Researcher: The target is a PAAR domain-containing protein from Burkholderia: MTRSLIVLGNTSTHGGAVQTATTGLMVNGIPVAGHGDILQCPMHGPVALQASGSGMQSNGKAPIRDGDTAACGATLIASRSRVTWAG

The starting binder is a nanobody, numbered sequentially along its chain: QVQLVESGGGSVQAGGSLRLSCAASGYTSSIAAWAWFRQAPGKGDERVAVIERSSGSTNYADSVKGRFTISQDNAKNTVYLQMNSLKPEDTALYYCASVTRIGPPTYKTNWGQGTQVTVSS

A model of the two together, with the target as the first chain:
């Protein structure tokens, strides 16, 4: 199942925004976040993103996809009509 | 699957109000959260508001805080955006999203097609 990639600035079900995106991948010029990158959550402060992917990696980090979660339980929301990553 | 249909957009003068609705159909019991986004001409998508279904917890973009209110009616599988004190800067295509559970721990965002809001000065 493919799902859109999470990029710098994407929000979550808690609000806030992805503040780091260190995979080295780009979607439309915007960096793609990976496992261990940070969501700045308004409820919980900085929390790590958790990849659900199959193990395909860039810069040693699995990319975060739409619907993946942060350590606080927030669910990440990708931009619409974006590049997808097979899990 | 969940399908989303927005309504309630239109043209208003600055200072006016509009109420947007987004009705969901399909596997609506799996919806865990709702959101409203907007896209102004020549700009990227901006998250306007989110609401968690079970808790009712909300979060707003700073640019709309105090003027916009997100609410839900779970019996009708509908999310609303009440927009008051509208400004020309609020002109955008507004679209709703649902975050649905598709299998633990996996979620997916579903998108509506959008409804245009135009605020003239």
């Amino acid at each position: 199942m493919t799902r859109s990639l999470i990029v710098l600035g994407n929000t979550s079900t808690h609000g806030g925004a992805v503040q780091t995106a260190t995979t080295g991948l780009m979607v439309n010029g915007i960096p793609v976040a990976g496992h261990g990158d940070i969501l700045q959550c308004p409820m919980h402060g900085p929390v790590a993103l958790q990849a659900s992917g199959s193990g395909m990696q860039s810069n040693g980090k699995a990319p975060i996809r739409d619907g993946d979660t942060a350590a606080c339980g927030a669910t990440l929301i990708a931009s619409r009509s974006r590049v997808t990553w097979a899990g | 699957q969940v399908q989303l249909v927005e309504s309630g957009g239109g043209s208003v003068q600055a200072g006016g109000s509009l109420r947007l609705s987004c009705a969901a159909s399909g596997y609506t019991s799996s919806i865990a959260a709702w959101a409203w986004f907007r896209q102004a001409p020549g700009k990227g998508d901006e998250r306007v508001a989110v609401i968690e279904r079970s808790s009712g917890s909300t979060n707003y973009a700073d640019s709309v805080k105090g003027r916009f209110t997100i609410s839900q009616d779970n019996a009708k599988n509908t999310v609303y955006l009440q927009m008051n004190s509208l400004k020309p800067e609020d002109t955008a295509l507004y679209y709703c999203a649902s975050v649905t559970r598709i299998g633990p721990p996996t979620y997916k965002t579903n998108w509506g097609q959008g409804t245009q809001v135009t605020v003239s000065s």

Modeller: All structures and binding changes here come from computational prediction, not from measurement.

Researcher: The first mutant carries p.Ser57Asn and p.Asn59Arg in the binder's CDR2. Ser57 grazes the target's Met43, and Asn59 rests against its His14 and Gly15. Is the pair likely to make the binder stickier?

Modeller: No, likely far less sticky. No reliable binding arrangement emerges. A long arginine may crowd the target's loop, but either mutation could be responsible. The starting design remains the running best.

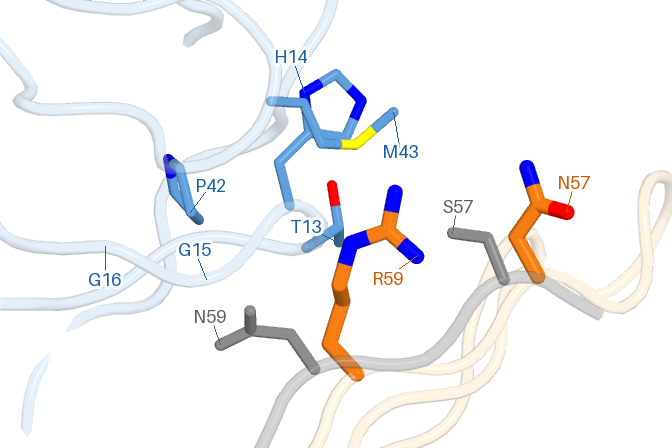
p.Ser57Asn and p.Asn59Arg near the target's His14, Gly15 and Met43, with old side chains gray, new ones orange and target residues blue. Throughout, dashed lines are the polar contacts of just the one model drawn; a bond that most other predictions lack is treated as absent in the text.

Researcher: In CDR3, Val99 sits against the target's Thr13, Thr75 and Ile77, while Pro105 has no lasting contact. Tell me what p.Val99Ala with p.Pro105Lys does to predicted affinity.

Modeller: It lowers it sharply, and the model cannot place the binder with confidence. Alanine could leave a cavity and losing proline could slacken the loop, but their effects cannot be separated.

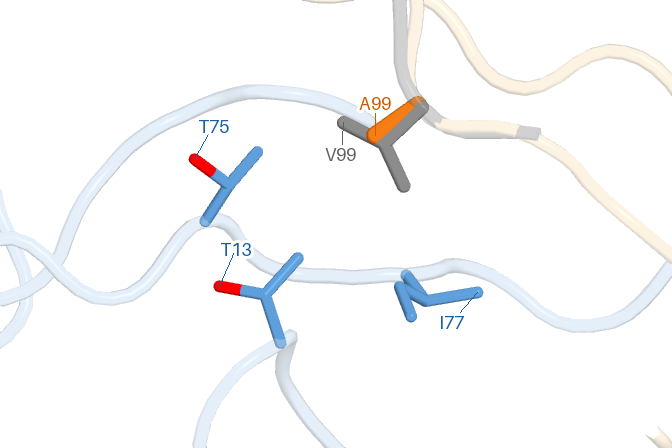
p.Val99Ala, laid onto the earlier design's pose, with the target's Thr13, Thr75 and Ile77.

Researcher: If p.Asn59Ala were made alone, replacing the side chain against the target's His14 and Gly15, would the binder lose grip?

Modeller: Yes, its grip is predicted to loosen. Alanine only brushes those residues. The binder's Glu52 gains contact with the target's Thr13, but its Thr109 loses the target's Ile77. Asparagine's extra reach probably helps cover this loop.

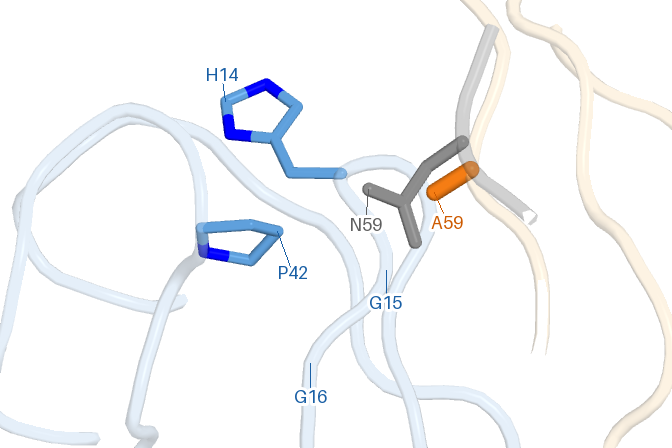
p.Asn59Ala with the target's His14, Gly15, Gly16 and Pro42.

Researcher: Is p.Ser57Ile, at the serine that skims the target's Met43, worth pursuing for binding?

Modeller: No, it is predicted to bind worse. Isoleucine makes fuller contact with Met43, so the contacts don't explain the loss. An added hydrophobic contact need not improve a design.

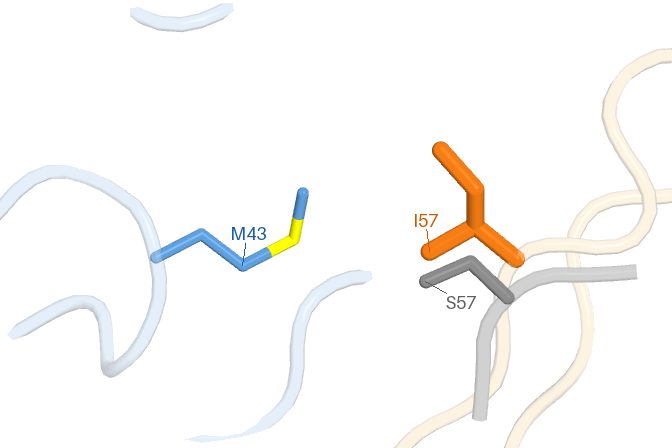
p.Ser57Ile beside the target's Met43.

Researcher: Glu52 in CDR2 hydrogen-bonds to the target's His14. Does p.Glu52Ile make the association less stable?

Modeller: No, the modelled association becomes more stable. Isoleucine gives up that bond and only grazes the target's Thr13, but its neighbors adjust. The binder's Val50 meets Thr13, Arg47 reaches the target's Gly15, and Asn59 trades its Gly15 contact for a hydrogen bond to the Thr13 backbone. Removing a charge that is costly to bury may let this face settle closer. This mutant becomes the running best.

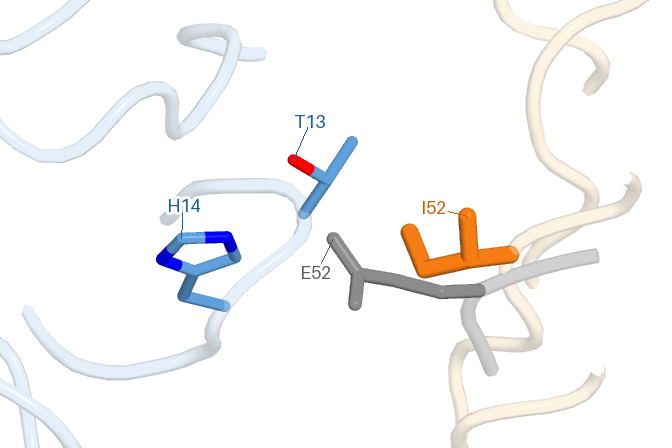
p.Glu52Ile with the target's Thr13 and His14.

Researcher: Tyr107 in CDR3 lies against the target's Gly67 and Thr75. Were the binder to carry p.Tyr107Trp, how would it fare relative to the running best?

Modeller: Likely far worse, with no dependable complex predicted. Tryptophan's double ring may be too bulky to lie against these target strands.

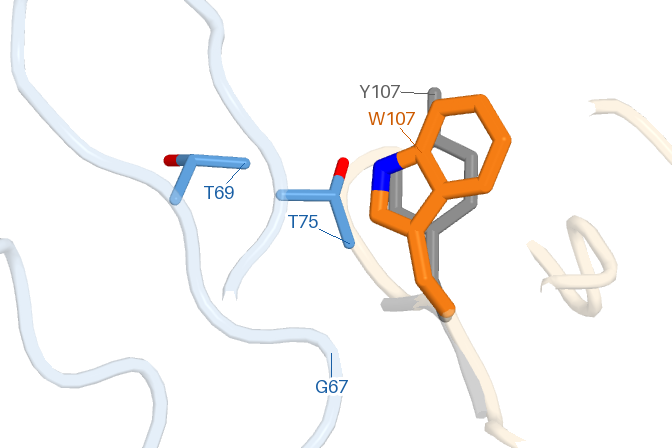
p.Tyr107Trp with the target's Gly67, Thr69 and Thr75.

Researcher: Take p.Tyr107His at that same spot, together with p.Thr106Pro, where threonine touches the target's Arg3. Are they likely to make the binder stickier?

Modeller: Yes, likely stickier. Pro106 keeps the Arg3 contact. His107 still lies against Gly67 and Thr75 and adds a hydrogen bond between its backbone and that of Gly67. Proline may stiffen the loop while the smaller ring lets it approach, though neither can be credited alone. Both join the running best.

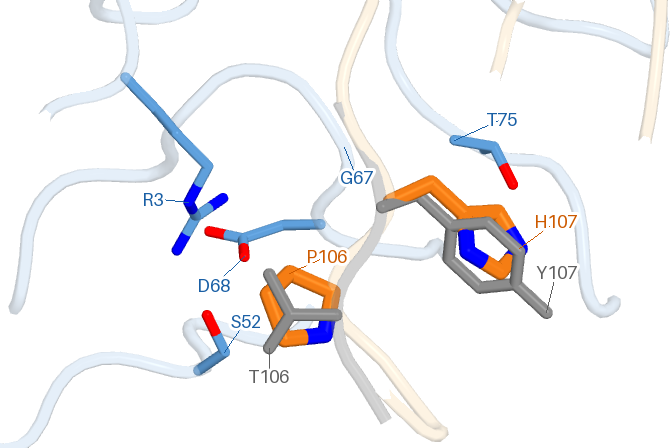
p.Thr106Pro and p.Tyr107His with the target's Arg3, Gly67, Asp68 and Thr75.

Researcher: Next along CDR3, Lys108 contacts the target's Met1. Tell me what p.Lys108Arg does to affinity.

Modeller: It raises predicted affinity, although Arg108 sits near the target's Arg3, a like charge, and so offers no obvious explanation. Elsewhere the binder's Ala33, Asp45 and Ile52 gain contact with the target's Thr13, Ser79 and His14, respectively. Arg47 and His107 lose their packing against the target's Gly15 and Gly67, and Asn59 loses its bond to Thr13. The benefit may come from this broader resettling. Arg108 is carried forward in the running best.

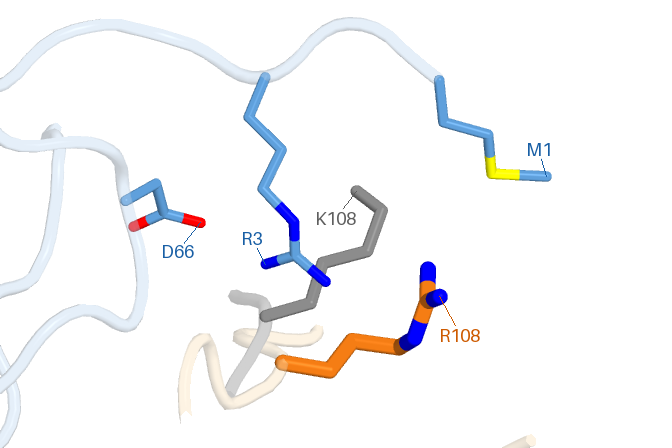
p.Lys108Arg with the target's Met1, Arg3 and Asp66.

Researcher: Ile102 in CDR3 has no persistent target contact in the running best. Would p.Ile102Leu cost the binder grip?

Modeller: Yes, its grip is expected to loosen. Leucine makes no lasting contact either, so any cause is probably indirect, perhaps a change in loop shape.

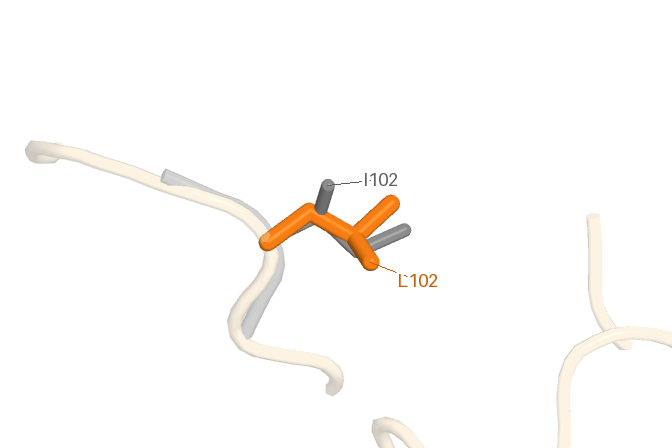
p.Ile102Leu, with no target residue close enough to draw.

Researcher: His107 touches the target's Thr75 and hydrogen-bonds through its backbone to the target's Arg3 and Gly67. Is p.His107Asn worth pursuing for binding?

Modeller: No, it is predicted to bind worse. Asparagine keeps the Gly67 bond and Thr75 contact and adds a hydrogen bond to Thr75, but the Arg3 bond goes. The binder's Thr109 gains a bond to the target's Asp66, while Asp45 loses the target's Ser79. Given the tryptophan result too, a modestly sized ring seems to suit this position.

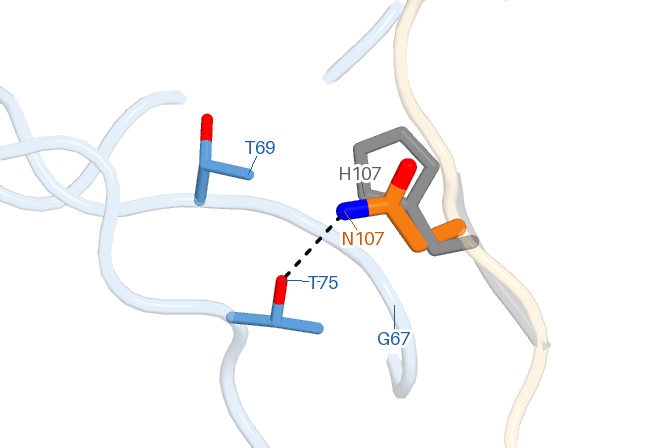
p.His107Asn with the target's Gly67, Thr69 and Thr75.

Researcher: Now p.His107Asp replaces that histidine, and p.Val99Ile replaces the valine against the target's Thr13, Thr75 and Ile77. Do they make the association less stable?

Modeller: Yes, far less stable in the prediction. Ile99 keeps valine's partners. Asp107 abandons histidine's, hydrogen-bonds to the target's Ser4 and lies near its negatively charged Asp66. The binder's Arg108 and Thr109 gain contacts, while Asp45, Ile52 and Pro105 lose some. Charge repulsion plausibly shifts the binder, though the larger isoleucine may contribute.

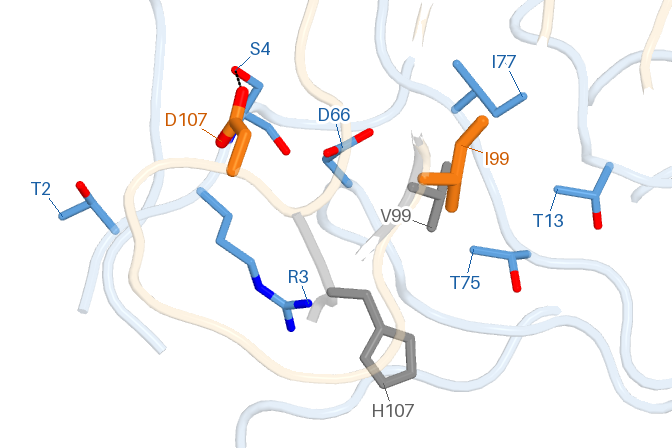
p.Val99Ile and p.His107Asp with the target's Ser4, Thr13, Asp66, Thr75 and Ile77, the old binder laid onto the new pose.

Researcher: Neither Ile102 nor Gly103 in CDR3 stays in touch with the target. How would a binder carrying p.Ile102Leu and p.Gly103Ser fare against the running best?

Modeller: Likely on par. Leu102 brushes the target's Arg3, and Ser103 stays clear. The binder's Pro106 gains a backbone bond to Arg3 and contact with the target's Asp68, Thr109 bonds to its Asp66, and Pro105 loses its Thr69. Serine may offset the cost of leucine alone, but the running best is unchanged.

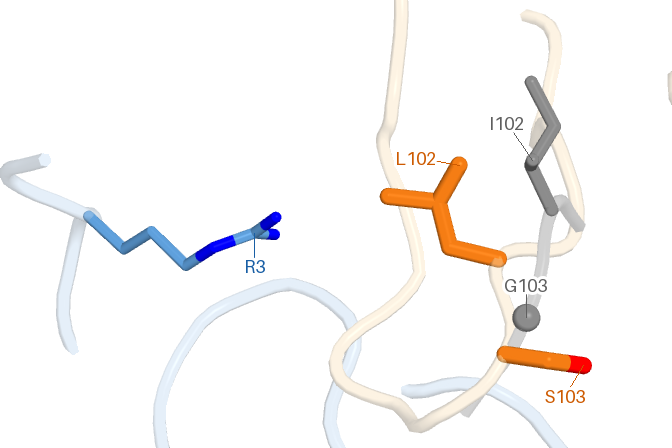
p.Ile102Leu and p.Gly103Ser with the target's Arg3.

Researcher: Val50 in CDR2 and Val99 both rest on the target's Thr13, with Val99 also reaching Thr75 and Ile77. Are p.Val50Phe and p.Val99Asn together likely to make the binder stickier?

Modeller: No, likely much less sticky, and the binder finds no convincing placement. Phenylalanine could crowd Thr13, and asparagine puts a polar amide where a nonpolar side chain fits. Either might be enough.

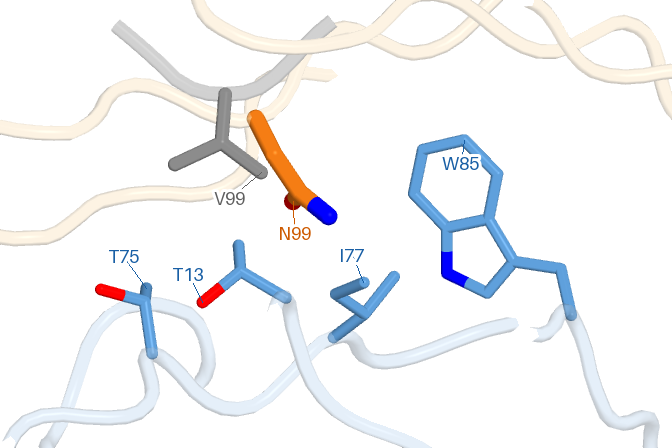
p.Val99Asn with the target's Thr13, Thr75, Ile77 and Trp85.

Researcher: Pro106 lies against the target's Arg3 and Gly67. Tell me what p.Pro106Thr does to affinity when p.Val99Pro also replaces the valine on the target's Thr13, Thr75 and Ile77.

Modeller: The pair lowers predicted affinity greatly, leaving the complex uncertain. Threonine is tolerated at 106 in the starting design, so suspicion falls more on Pro99, which lacks a backbone NH and could distort the base of CDR3. That remains an inference.

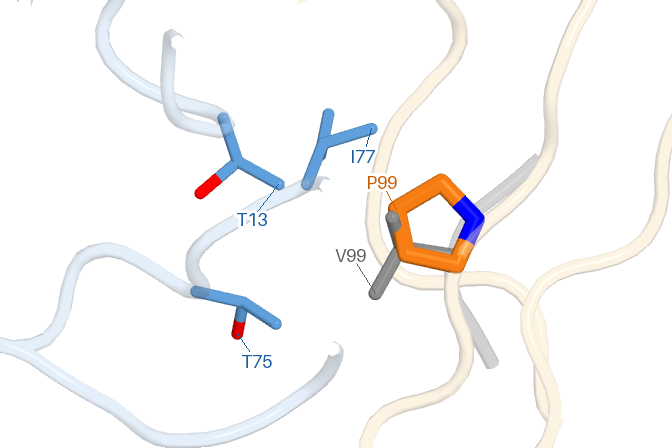
p.Val99Pro, laid onto the earlier design's pose, with the target's Thr13, Thr75 and Ile77.

Researcher: At those same two sites, with the same contacts at stake, would p.Val99Thr with p.Pro106Arg cost the binder grip?

Modeller: Yes, its predicted grip loosens severely, with no trustworthy arrangement to inspect. Threonine has valine's shape but brings a hydroxyl to the target's Ile77 patch, while Arg106 could repel the target's Arg3. The blame cannot be divided.

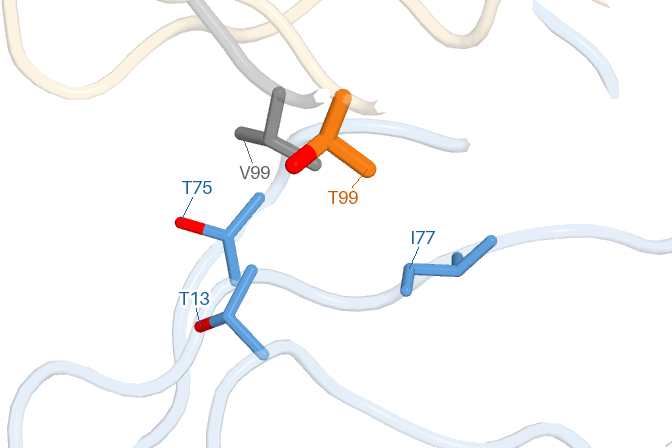
p.Val99Thr with the target's Thr13, Thr75 and Ile77.

Researcher: Val50 contacts the target's Thr13, and Thr109 in CDR3 lightly touches its Asp66 and Ile77. Is p.Val50Thr with p.Thr109Asn worth pursuing for binding?

Modeller: No, it is expected to bind far worse, and the model settles on no clear complex. Each mutation removes a methyl group and adds polarity, which may weaken the fit around Thr13 or Ile77. Which matters more is unresolved.

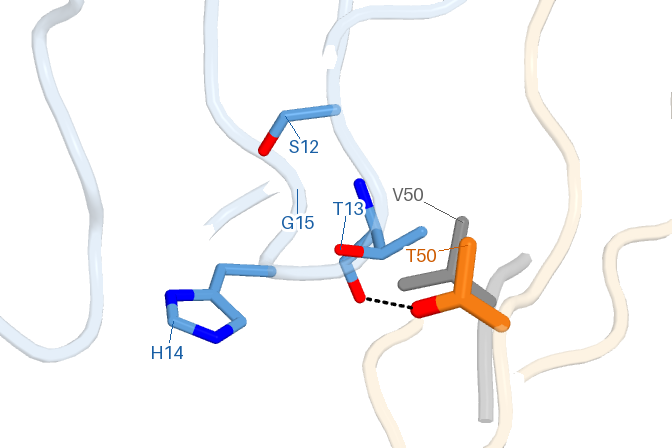
p.Val50Thr with the target's Ser12, Thr13, His14 and Gly15.

Researcher: Does p.Gly103Ser alone, at a glycine with no regular target contact, make the association less stable?

Modeller: No, predicted stability is about the same. Serine also stays off the target. The binder's Pro106 picks up the target's Asp68 and Thr109 bonds to its Asp66, without net benefit. The position seems to tolerate a small side chain, and the running best keeps glycine.

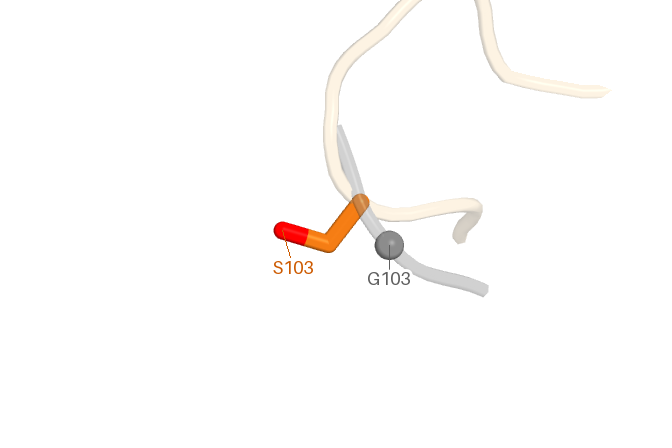
p.Gly103Ser, with no target residue near enough to show.

Researcher: Arg101 in CDR3 hydrogen-bonds to the target's Thr75 and the backbone of its Gly73. Were the binder to carry p.Arg101Asp, how would it compare with the running best?

Modeller: Likely far worse, with no credible placement on the target. Aspartate is much shorter, reverses the charge and cannot donate hydrogen bonds as arginine does, so it probably removes an anchor.

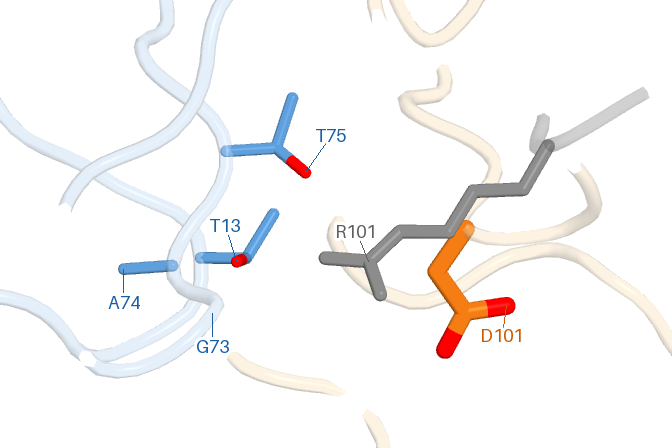
p.Arg101Asp with the target's Thr13, Gly73, Ala74 and Thr75.

Researcher: Ser57 in CDR2 still just brushes the target's Met43. Is p.Ser57Gly likely to make the binder stickier?

Modeller: No, likely less sticky. Glycine keeps the same faint contact, so the interface gives no clear reason. Since isoleucine also loses ground, serine may suit the CDR2 loop itself, being less flexible than glycine and less bulky than isoleucine.

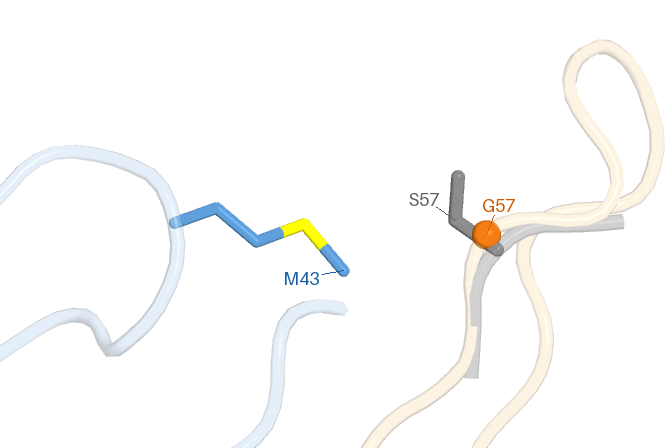
p.Ser57Gly beside the target's Met43.

Researcher: Which design comes out best overall?

Modeller: The one carrying p.Glu52Ile, p.Thr106Pro, p.Tyr107His and p.Lys108Arg. It is predicted to bind far better than the starting design, with a confidently modelled interface.

Its sequence is: QVQLVESGGGSVQAGGSLRLSCAASGYTSSIAAWAWFRQAPGKGDERVAVIIRSSGSTNYADSVKGRFTISQDNAKNTVYLQMNSLKPEDTALYYCASVTRIGPPPHRTNWGQGTQVTVSS

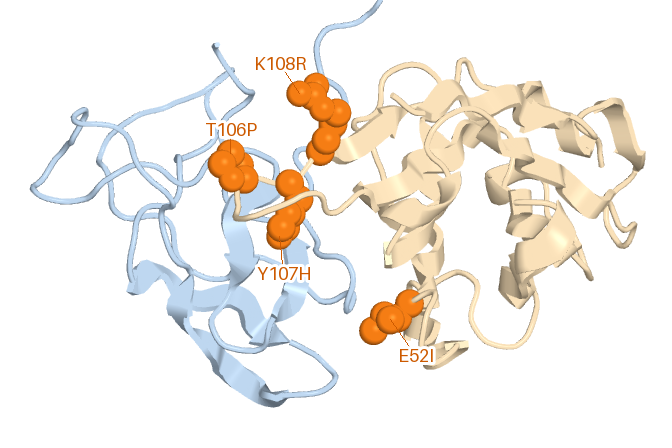
The whole final complex, with the target pale blue, the binder pale orange and side chains that differ from the start as orange spheres.

Researcher: What does this target want from a binder?

Modeller: The predictions favor compact nonpolar side chains around the target's Thr13, Thr75 and Ile77, supplied by the binder's Ala33, Val50 and Val99. Every mutant replacing either valine fares far worse, though always alongside a second mutation. Near the target's His14 and Gly15, they favor isoleucine over glutamate at 52 and asparagine at 59, with serine kept at 57.

In CDR3, they favor Arg101 as a long hydrogen-bond donor to the target's Gly73 and Thr75, and Pro106 with His107 along its Arg3 and Gly67. Arg108 and Ile102 are preferred for reasons the contacts leave unclear. The binder's framework residues Phe37, Asp45, Tyr95 and Trp111 cover the target's Ile77, Ser79 and Arg80, and Arg47 bonds to its Thr11, but no mutant tests these positions.

The predictions argue against aspartate at 101, tryptophan or asparagine at 107, and probably negative charge beside the target's Asp66. They also discourage judging a mutation by added contacts alone, since the favored design gives up the hydrogen bond at 52 while several mutants that gain bonds do no better.